Client: The target is a SinR family protein from Alphaproteobacteria, possibly a single domain of it: MATYIIGYDLNREGANYSARNKALTDRIKELFPTYWHHLDSTWLVVSSYTAVQIRDDLGRFLDNNDELFVGTVGAPAAWKGFSQRGSSWLKSHL

The starting nanobody, numbered sequentially, is: QVQLQESGGGLVEAGGSLRLSCLGSGLISSVDVVGWFRQAPGKEREFVASISTSGGSTNYADSVKGRFTISRDNAKNTVYLQMSSLKPEDTAVYYCAGYNILRPAVWGQGTQVTVSS

In silico complex, binder last:
């Protein structure tokens, strides 16, 4: 099990931005029951999948102008401004 | 291929309880996550709850936290949604779905839940 950061940038000028964003965020929730989403385009998830598997799955919802990053994340880490629930999640999984 | 069948829907008074079942041949061995979704007429389908088939990790929509519990019975290849303290706004068709990395979702046909006041 590892905690991954998933960061993306969806081109707002491209066709079907709203539909692509919904499909991507729905897929993240579908695959990862243990997730953290307290930033606009950044998710943390707990998974035994590889970063390559996650990239390849989520990449199916992107067009040629979109970007995606998937990497493991852990201590040392720091944050500011999240709710108590958002911070407690990070303390438990980083 | 996994085939999913929901059951347990019906009519219930507000404040009542129902247990939904999602049965699939090979459900545990064939999917990584099972989720429950619901769709009221004229609304988009919305997430209700999910459970991982190996670690047992669960997640719930805010609107159902504390009232609904997702669980599984590996021996019966079945995932349950125990619904309590039901409200009229819980009225919907409830679907189960199975998810795997790099594969499309598999959906059941749905079961109607109607909560009367």
């Amino acid at each position: 099990m590892a905690t991954y950061i998933i960061g993306y940038d969806l081109n707002r000028e491209g066709a079907n931005y709203s539909a692509r964003n919904k499909a991507l965020t729905d897929r993240i929730k579908e695959l990862f029951p243990t997730y953290w989403h307290h930033l606009d385009s950044t998710w943390l998830v707990v998974s035994s999948y590889t970063a390559v598997q996650i990239r390849d799955d989520l990449g199916r919802f992107l067009d040629n102008n979109d970007e995606l990053f998937v990497g493991t994340v852990g201590a040392p880490a720091a944050w500011k401004g999240f709710s108590q629930r958002g911070s407690s999640w990070l303390k438990s999984h980083l | 291929q996994v085939q999913l069948q929901e059951s347990g829907g019906g009519l219930v008074e507000a404040g009542g309880s129902l247990r939904l079942s999602c049965l699939g041949s090979g459900l545990i061995s064939s999917v990584d996550v099972v989720g429950w979704f619901r769709q009221a007429p004229g609304k988009e389908r919305e997430f209700v709850a999910s459970i991982s088939t190996s670690g047992g990790s669960t997640n719930y929509a805010d609107s159902v936290k504390g009232r609904f519990t997702i669980s599984r019975d590996n021996a019966k290849n079945t995932v349950y949604l125990q619904m309590s303290s039901l409200k009229p706004e819980d009225t919907a068709v409830y679907y189960c779905a199975g998810y795997n990395i790099l594969r499309p979702a598999v959906w059941g046909q749905g079961t109607q839940v109607t909560v009367s006041s």

Consultant: All structures and outcomes here come from computation, not from measurement.

Client: The first mutant swaps I to V at position 101 and L to F at position 102. Which way does binding move?

Consultant: Sharply downward, by prediction. In the starting design, our template, CDR3 residue I101 rests against target Y49, Q53 and D57, while L102 touches target D56 and D57 and hydrogen-bonds to D57 through the backbone. The mutant has no reliable placement. Valine may leave a gap, or phenylalanine may crowd the site.

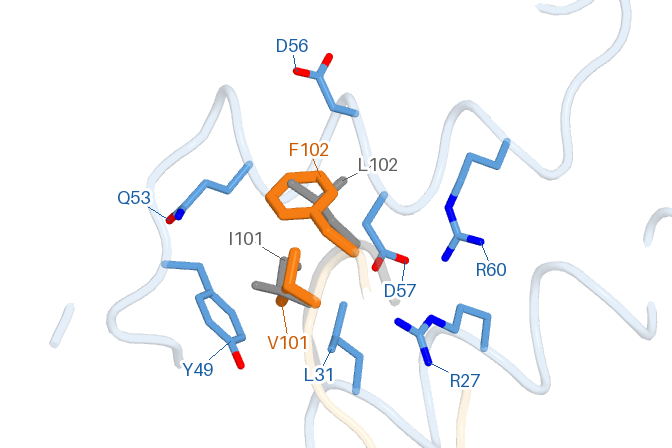
I to V at position 101 and L to F at position 102 near target Y49, Q53 and D57, with old side chains gray, new ones orange and target residues blue. Throughout, dashed lines are the polar contacts of just the one model drawn; the text goes by what most predictions agree on, which may be fewer bonds.

Client: Does swapping S to T at position 52 and N to D at position 59 enhance affinity over the template?

Consultant: No, predicted affinity is greatly diminished. Both sit in CDR2, where S52 grazes target P33 and N59 lies against it. The mutant finds no dependable pose. A charge beside the nonpolar proline ring could be costly, though the branched threonine may also contribute.

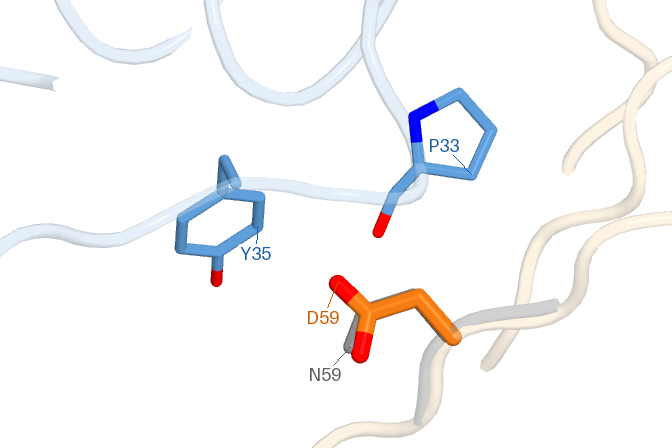
N to D at position 59, laid onto the template's pose, near target P33 and Y35.

Client: After S to A at position 57, T to N at position 58 and Y to R at position 99, how well does the nanobody bind?

Consultant: Probably far less well, and its position on the target becomes uncertain. The template's S57 and T58 only brush the target around P33, whereas Y99 in CDR3 leans on target E30. Arginine might seem a natural partner for that glutamate, but the predictions give no support for such a pairing.

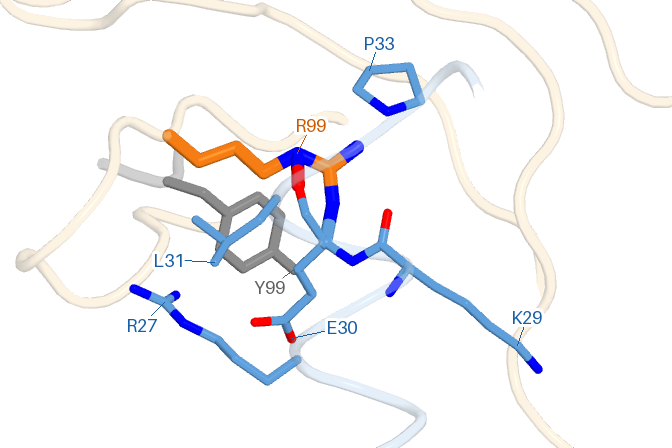
Y to R at position 99, with target R27, E30, L31 and P33.

Client: Could Y to F at position 99, N to W at position 100 and I to V at position 101 weaken the interaction?

Consultant: Yes, the prediction is a severe weakening, with no trustworthy pose. The swaps remove the hydroxyl from the ring beside target E30, add bulk where the backbone bonds to target R27, and shorten the side chain against target Y49. Any of these could unsettle CDR3.

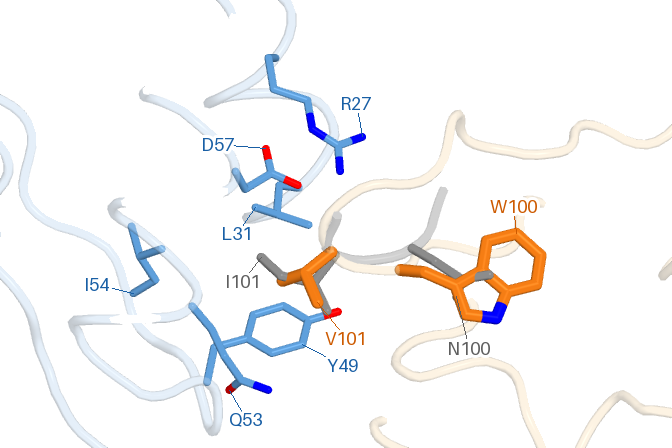
N to W at position 100 and I to V at position 101, near target R27, Y49 and Q53.

Client: Say what I to V at position 101 with L to P at position 102 does to the interaction.

Consultant: It is predicted to loosen it drastically, leaving no credible docking. The template's L102 uses its backbone to bond to target D57, and proline has no amide hydrogen to donate. That is a plausible cause, but V101 is again present.

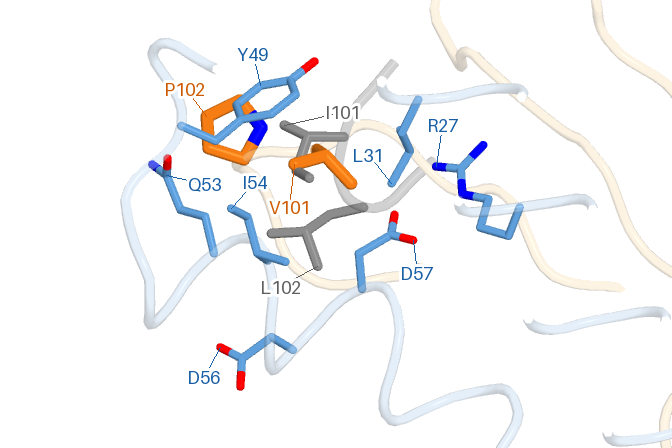
I to V at position 101 and L to P at position 102, near target Y49, D56 and D57.

Client: With N to R at position 100 and I to L at position 101, does the mutant bind less or more avidly than the template?

Consultant: More avidly, the prediction says, so it becomes the template. R100 keeps the backbone hydrogen bond to target R27. L101 still lies against target Y49 and Q53, gives up its contact with D57, and adds a backbone bond to Y49.

The whole nanobody also shifts. Its framework residues F37 and F47 replace V33 and N59 against target P33, F47 reaches target T34, and binder K65 leaves the like charge of target R85. The gain may owe much to this reseating, which I cannot assign to either swap alone.

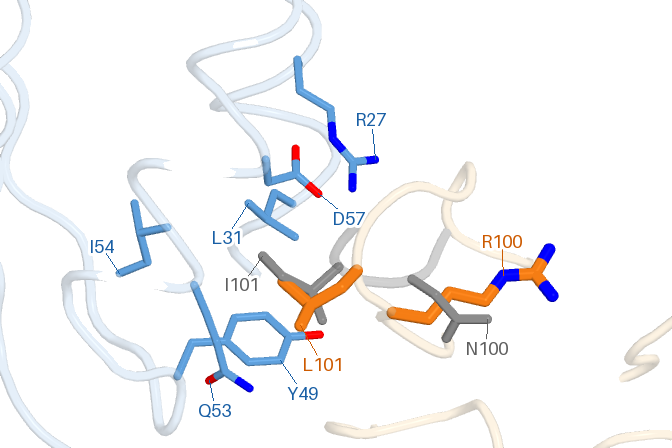
N to R at position 100 and I to L at position 101, with target R27, Y49, Q53 and D57.

Client: Which direction does binding take with Y to L at position 99 and A to L at position 105?

Consultant: Steeply downward in the model, with no settled pose. In the new template, Y99 spreads across target E30, L31, F32 and P33, while A105 just skims E30. Leucine probably cannot cover that patch as a flat ring does, and the extra bulk at 105 may add strain.

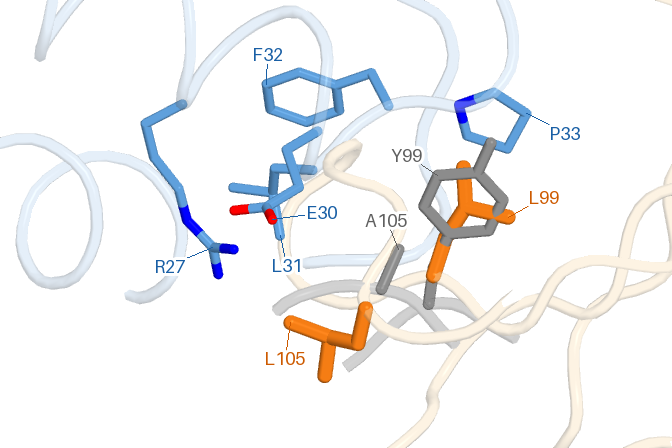
Y to L at position 99 and A to L at position 105, laid onto the template's pose, beside target E30, L31, F32 and P33.

Client: Is affinity enhanced by S to M at position 52, L to F at position 101 and L to E at position 102?

Consultant: No, computed affinity is much diminished, and no convincing complex forms. The template's S52 is marginal, near target M1 and S48, but L101 sits against target Y49 and Q53, and L102 against D57 and R60. Glutamate could be repelled by D57 despite the nearby arginine, and either larger hydrophobic residue may fit poorly.

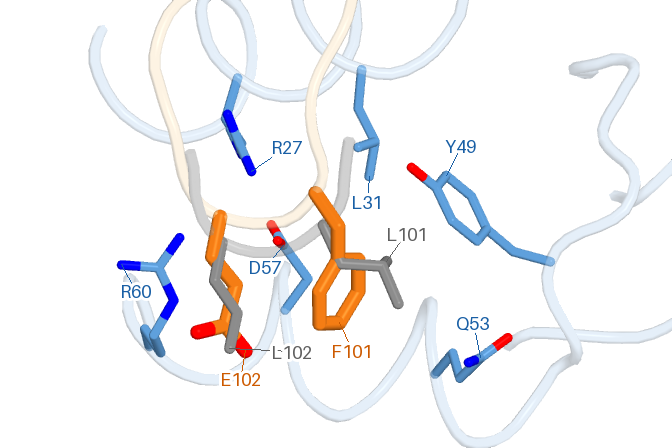
L to F at position 101 and L to E at position 102, near target Y49, Q53, D57 and R60.

Client: How well does it bind after N to S at position 59, Y to L at position 99 and R to G at position 100?

Consultant: Probably less well than the template. S59 loses the hydrogen bond that N59 makes to target H93, and L99 retains only E30 from the tyrosine's patch. The pose moves: binder F37 and S50 leave target P33, and new contacts from binder L102 to target D56 and A105 to E30 apparently fail to compensate. Even glycine keeps the bond to target R27, as a backbone contact allows.

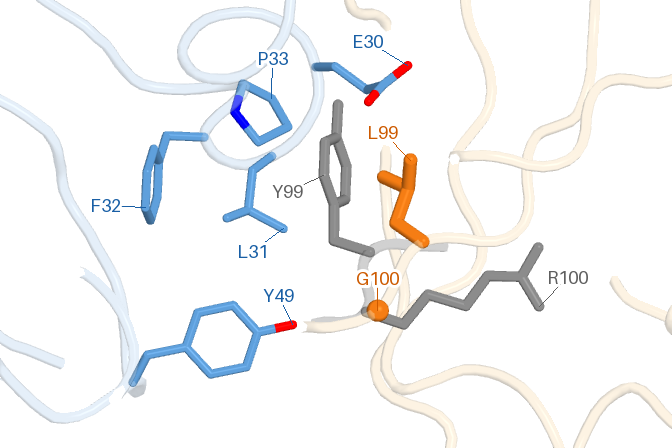
Y to L at position 99 and R to G at position 100, with target E30, L31, F32 and P33.

Client: Could D to N at position 32 and Y to N at position 99 weaken the interaction?

Consultant: Yes, they likely weaken it greatly, and the pose is unresolved. The template's D32, in CDR1, touches and hydrogen-bonds to target Y49. Asparagine could in principle do likewise, so I suspect position 99 more, where a small polar group replaces a broad ring.

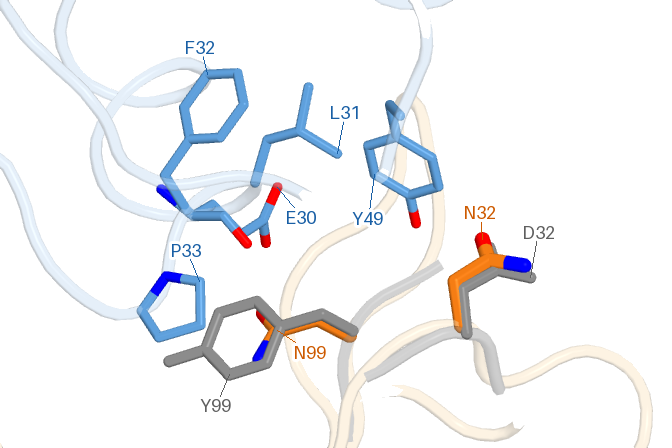
D to N at position 32 and Y to N at position 99, laid onto the template's pose, near target E30, P33 and Y49.

Client: What do I to F at position 51, R to W at position 100 and L to V at position 101 do to the interaction?

Consultant: They are expected to loosen it heavily, with no reliable fit. I51 hardly meets target M1, so a ring there might act through the nanobody's own packing. W100 and V101 alter the stretch bonded to target R27 and Y49. Both appear in earlier losing mutants, but never alone.

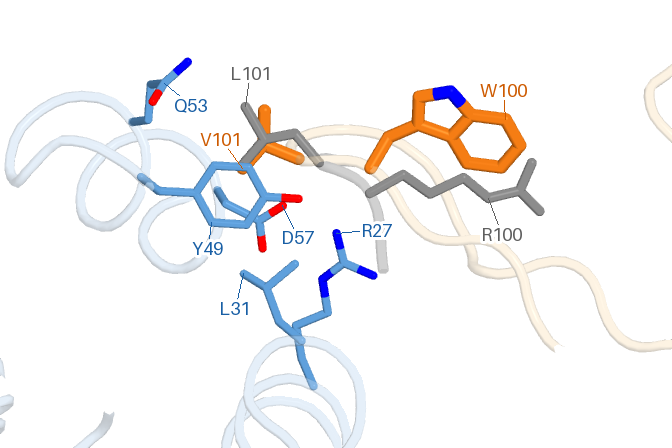
R to W at position 100 and L to V at position 101, near target R27, Y49 and Q53.

Client: Does L to I at position 102 with A to P at position 105 make it bind less or more avidly?

Consultant: More avidly, as modelled, and this mutant is the new template. I102 keeps the backbone bond to target D57 and adds one to R60, now resting its side chain on R60 alone. P105 sits against target E30, which alanine only skimmed, and may also stiffen the loop. Together these seem to outweigh binder L101 losing touch with target Q53.

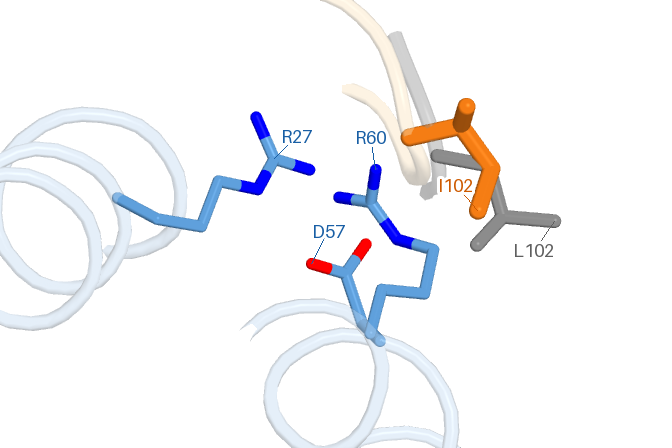
L to I at position 102, with target R27, D57 and R60.

Client: Which way does binding go with D to N at position 32 and Y to H at position 99?

Consultant: Far downward, according to the prediction. N32 preserves both the hydrogen bond and the packing with target Y49, but H99 holds only target E30, letting go of L31, F32 and P33. The nanobody shifts, and its F37 and F47 leave target P33 as its V33 moves in. This points toward the smaller ring, although the lost charge at 32 could matter too.

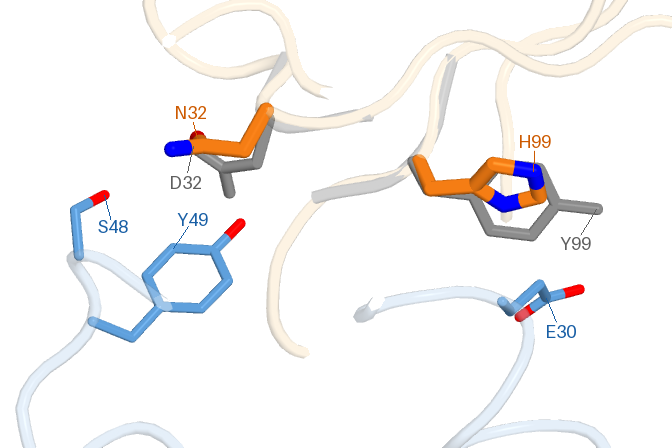
Y to H at position 99 and D to N at position 32, with the old binder laid onto the new pose, near target E30, S48 and Y49.

Client: Do Y to N at position 99 and L to F at position 101 enhance affinity?

Consultant: No, it is predicted to fall greatly, without a believable pose. Asparagine is probably too small for the tyrosine's patch from target E30 to P33, and phenylalanine may be too bulky where L101 meets target Y49 and D57.

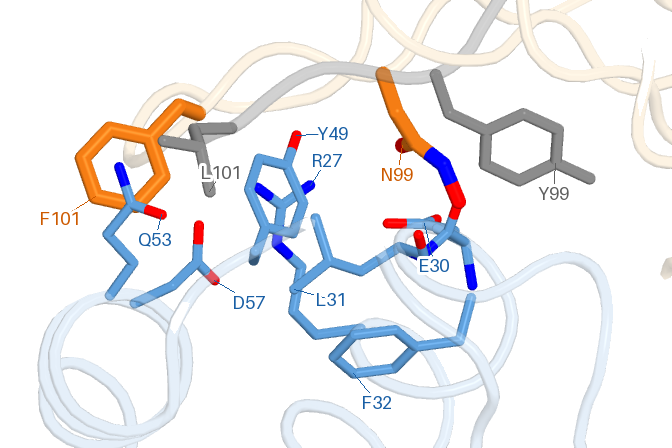
Y to N at position 99 and L to F at position 101, with target E30, L31, Y49 and D57.

Client: How well does it bind after V to I at position 33, G to D at position 55 and I to K at position 102?

Consultant: Probably better than before, so these swaps join the template. I33 in CDR1 settles against target Y49, whereas valine only grazed M1, P33 and S48. K102 keeps the backbone bond to target D57 and the packing with R60, but loses the bond to R60. Binder N59 gains target V46, and L101 regains Q53. Position 55 has no lasting contact before or after. Fuller packing may explain the gain, though no swap is isolated.

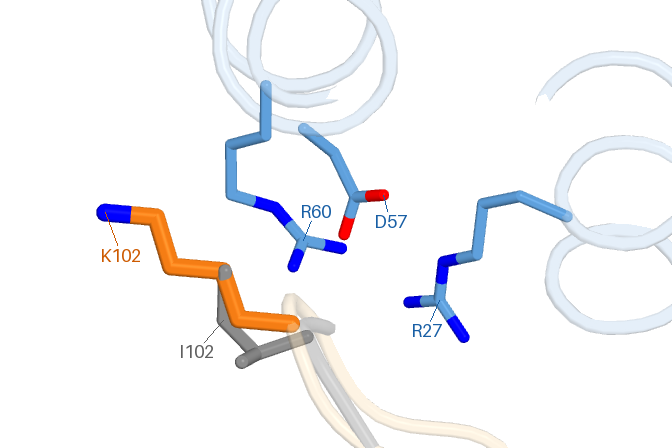
I to K at position 102, with target R27, D57 and R60.

Client: Could S to T at position 52, T to F at position 58 and Y to W at position 99 weaken the interaction?

Consultant: Yes, they likely weaken it a great deal. T52 loses serine's hydrogen bond to target S48, F58 finds no stable partner, and W99 keeps target L31 and P33 but drops E30 and F32. Binder S57 also loses its bond to target M1. A new salt bridge from binder E44 to target R85 does not appear to make up for this.

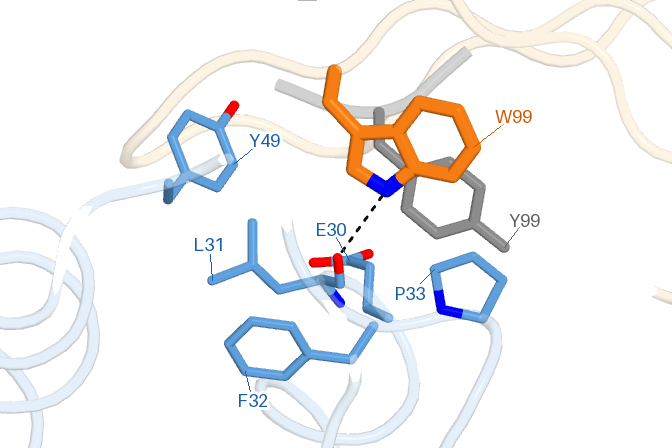
Y to W at position 99, with target E30, L31, F32 and P33.

Client: Which design is best overall?

Consultant: The template carrying I33, D55, R100, L101, K102 and P105, predicted to bind far better than the start: QVQLQESGGGLVEAGGSLRLSCLGSGLISSVDIVGWFRQAPGKEREFVASISTSDGSTNYADSVKGRFTISRDNAKNTVYLQMSSLKPEDTAVYYCAGYRLKRPPVWGQGTQVTVSS

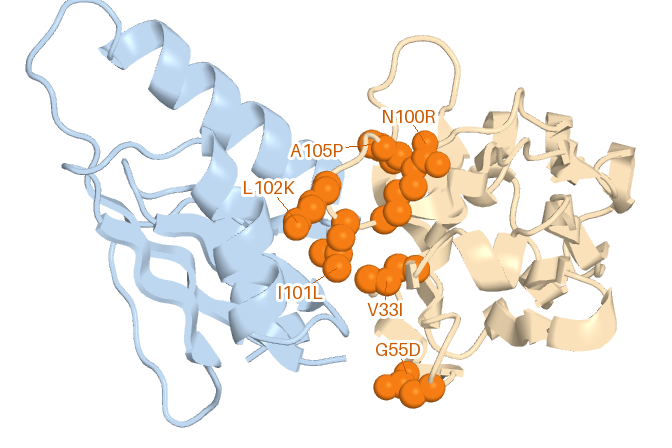
The final complex, with the target pale blue, the binder pale orange and side chains that differ from the start as orange spheres.

Client: What does this target want from a binder?

Consultant: The predictions favor tyrosine at binder position 99, covering target E30 to P33, with framework F37 and F47 against P33 and proline at 105 against E30. Around target Y49 they favor D32, I33 and L101. CDR3 backbone bonds to target R27, Y49 and D57 anchor the loop, and position 102 accepts leucine, isoleucine or lysine beside target R60. Small polar residues at 52, 57 and 59, with framework D62, supply hydrogen bonds to target S48, M1, H93 and S92, respectively.

They disfavor replacing Y99, tryptophan at 100, valine or phenylalanine at 101, proline, glutamate or phenylalanine at 102, and larger residues at 52. Every mutant combines swaps, so each of these preferences remains an inference.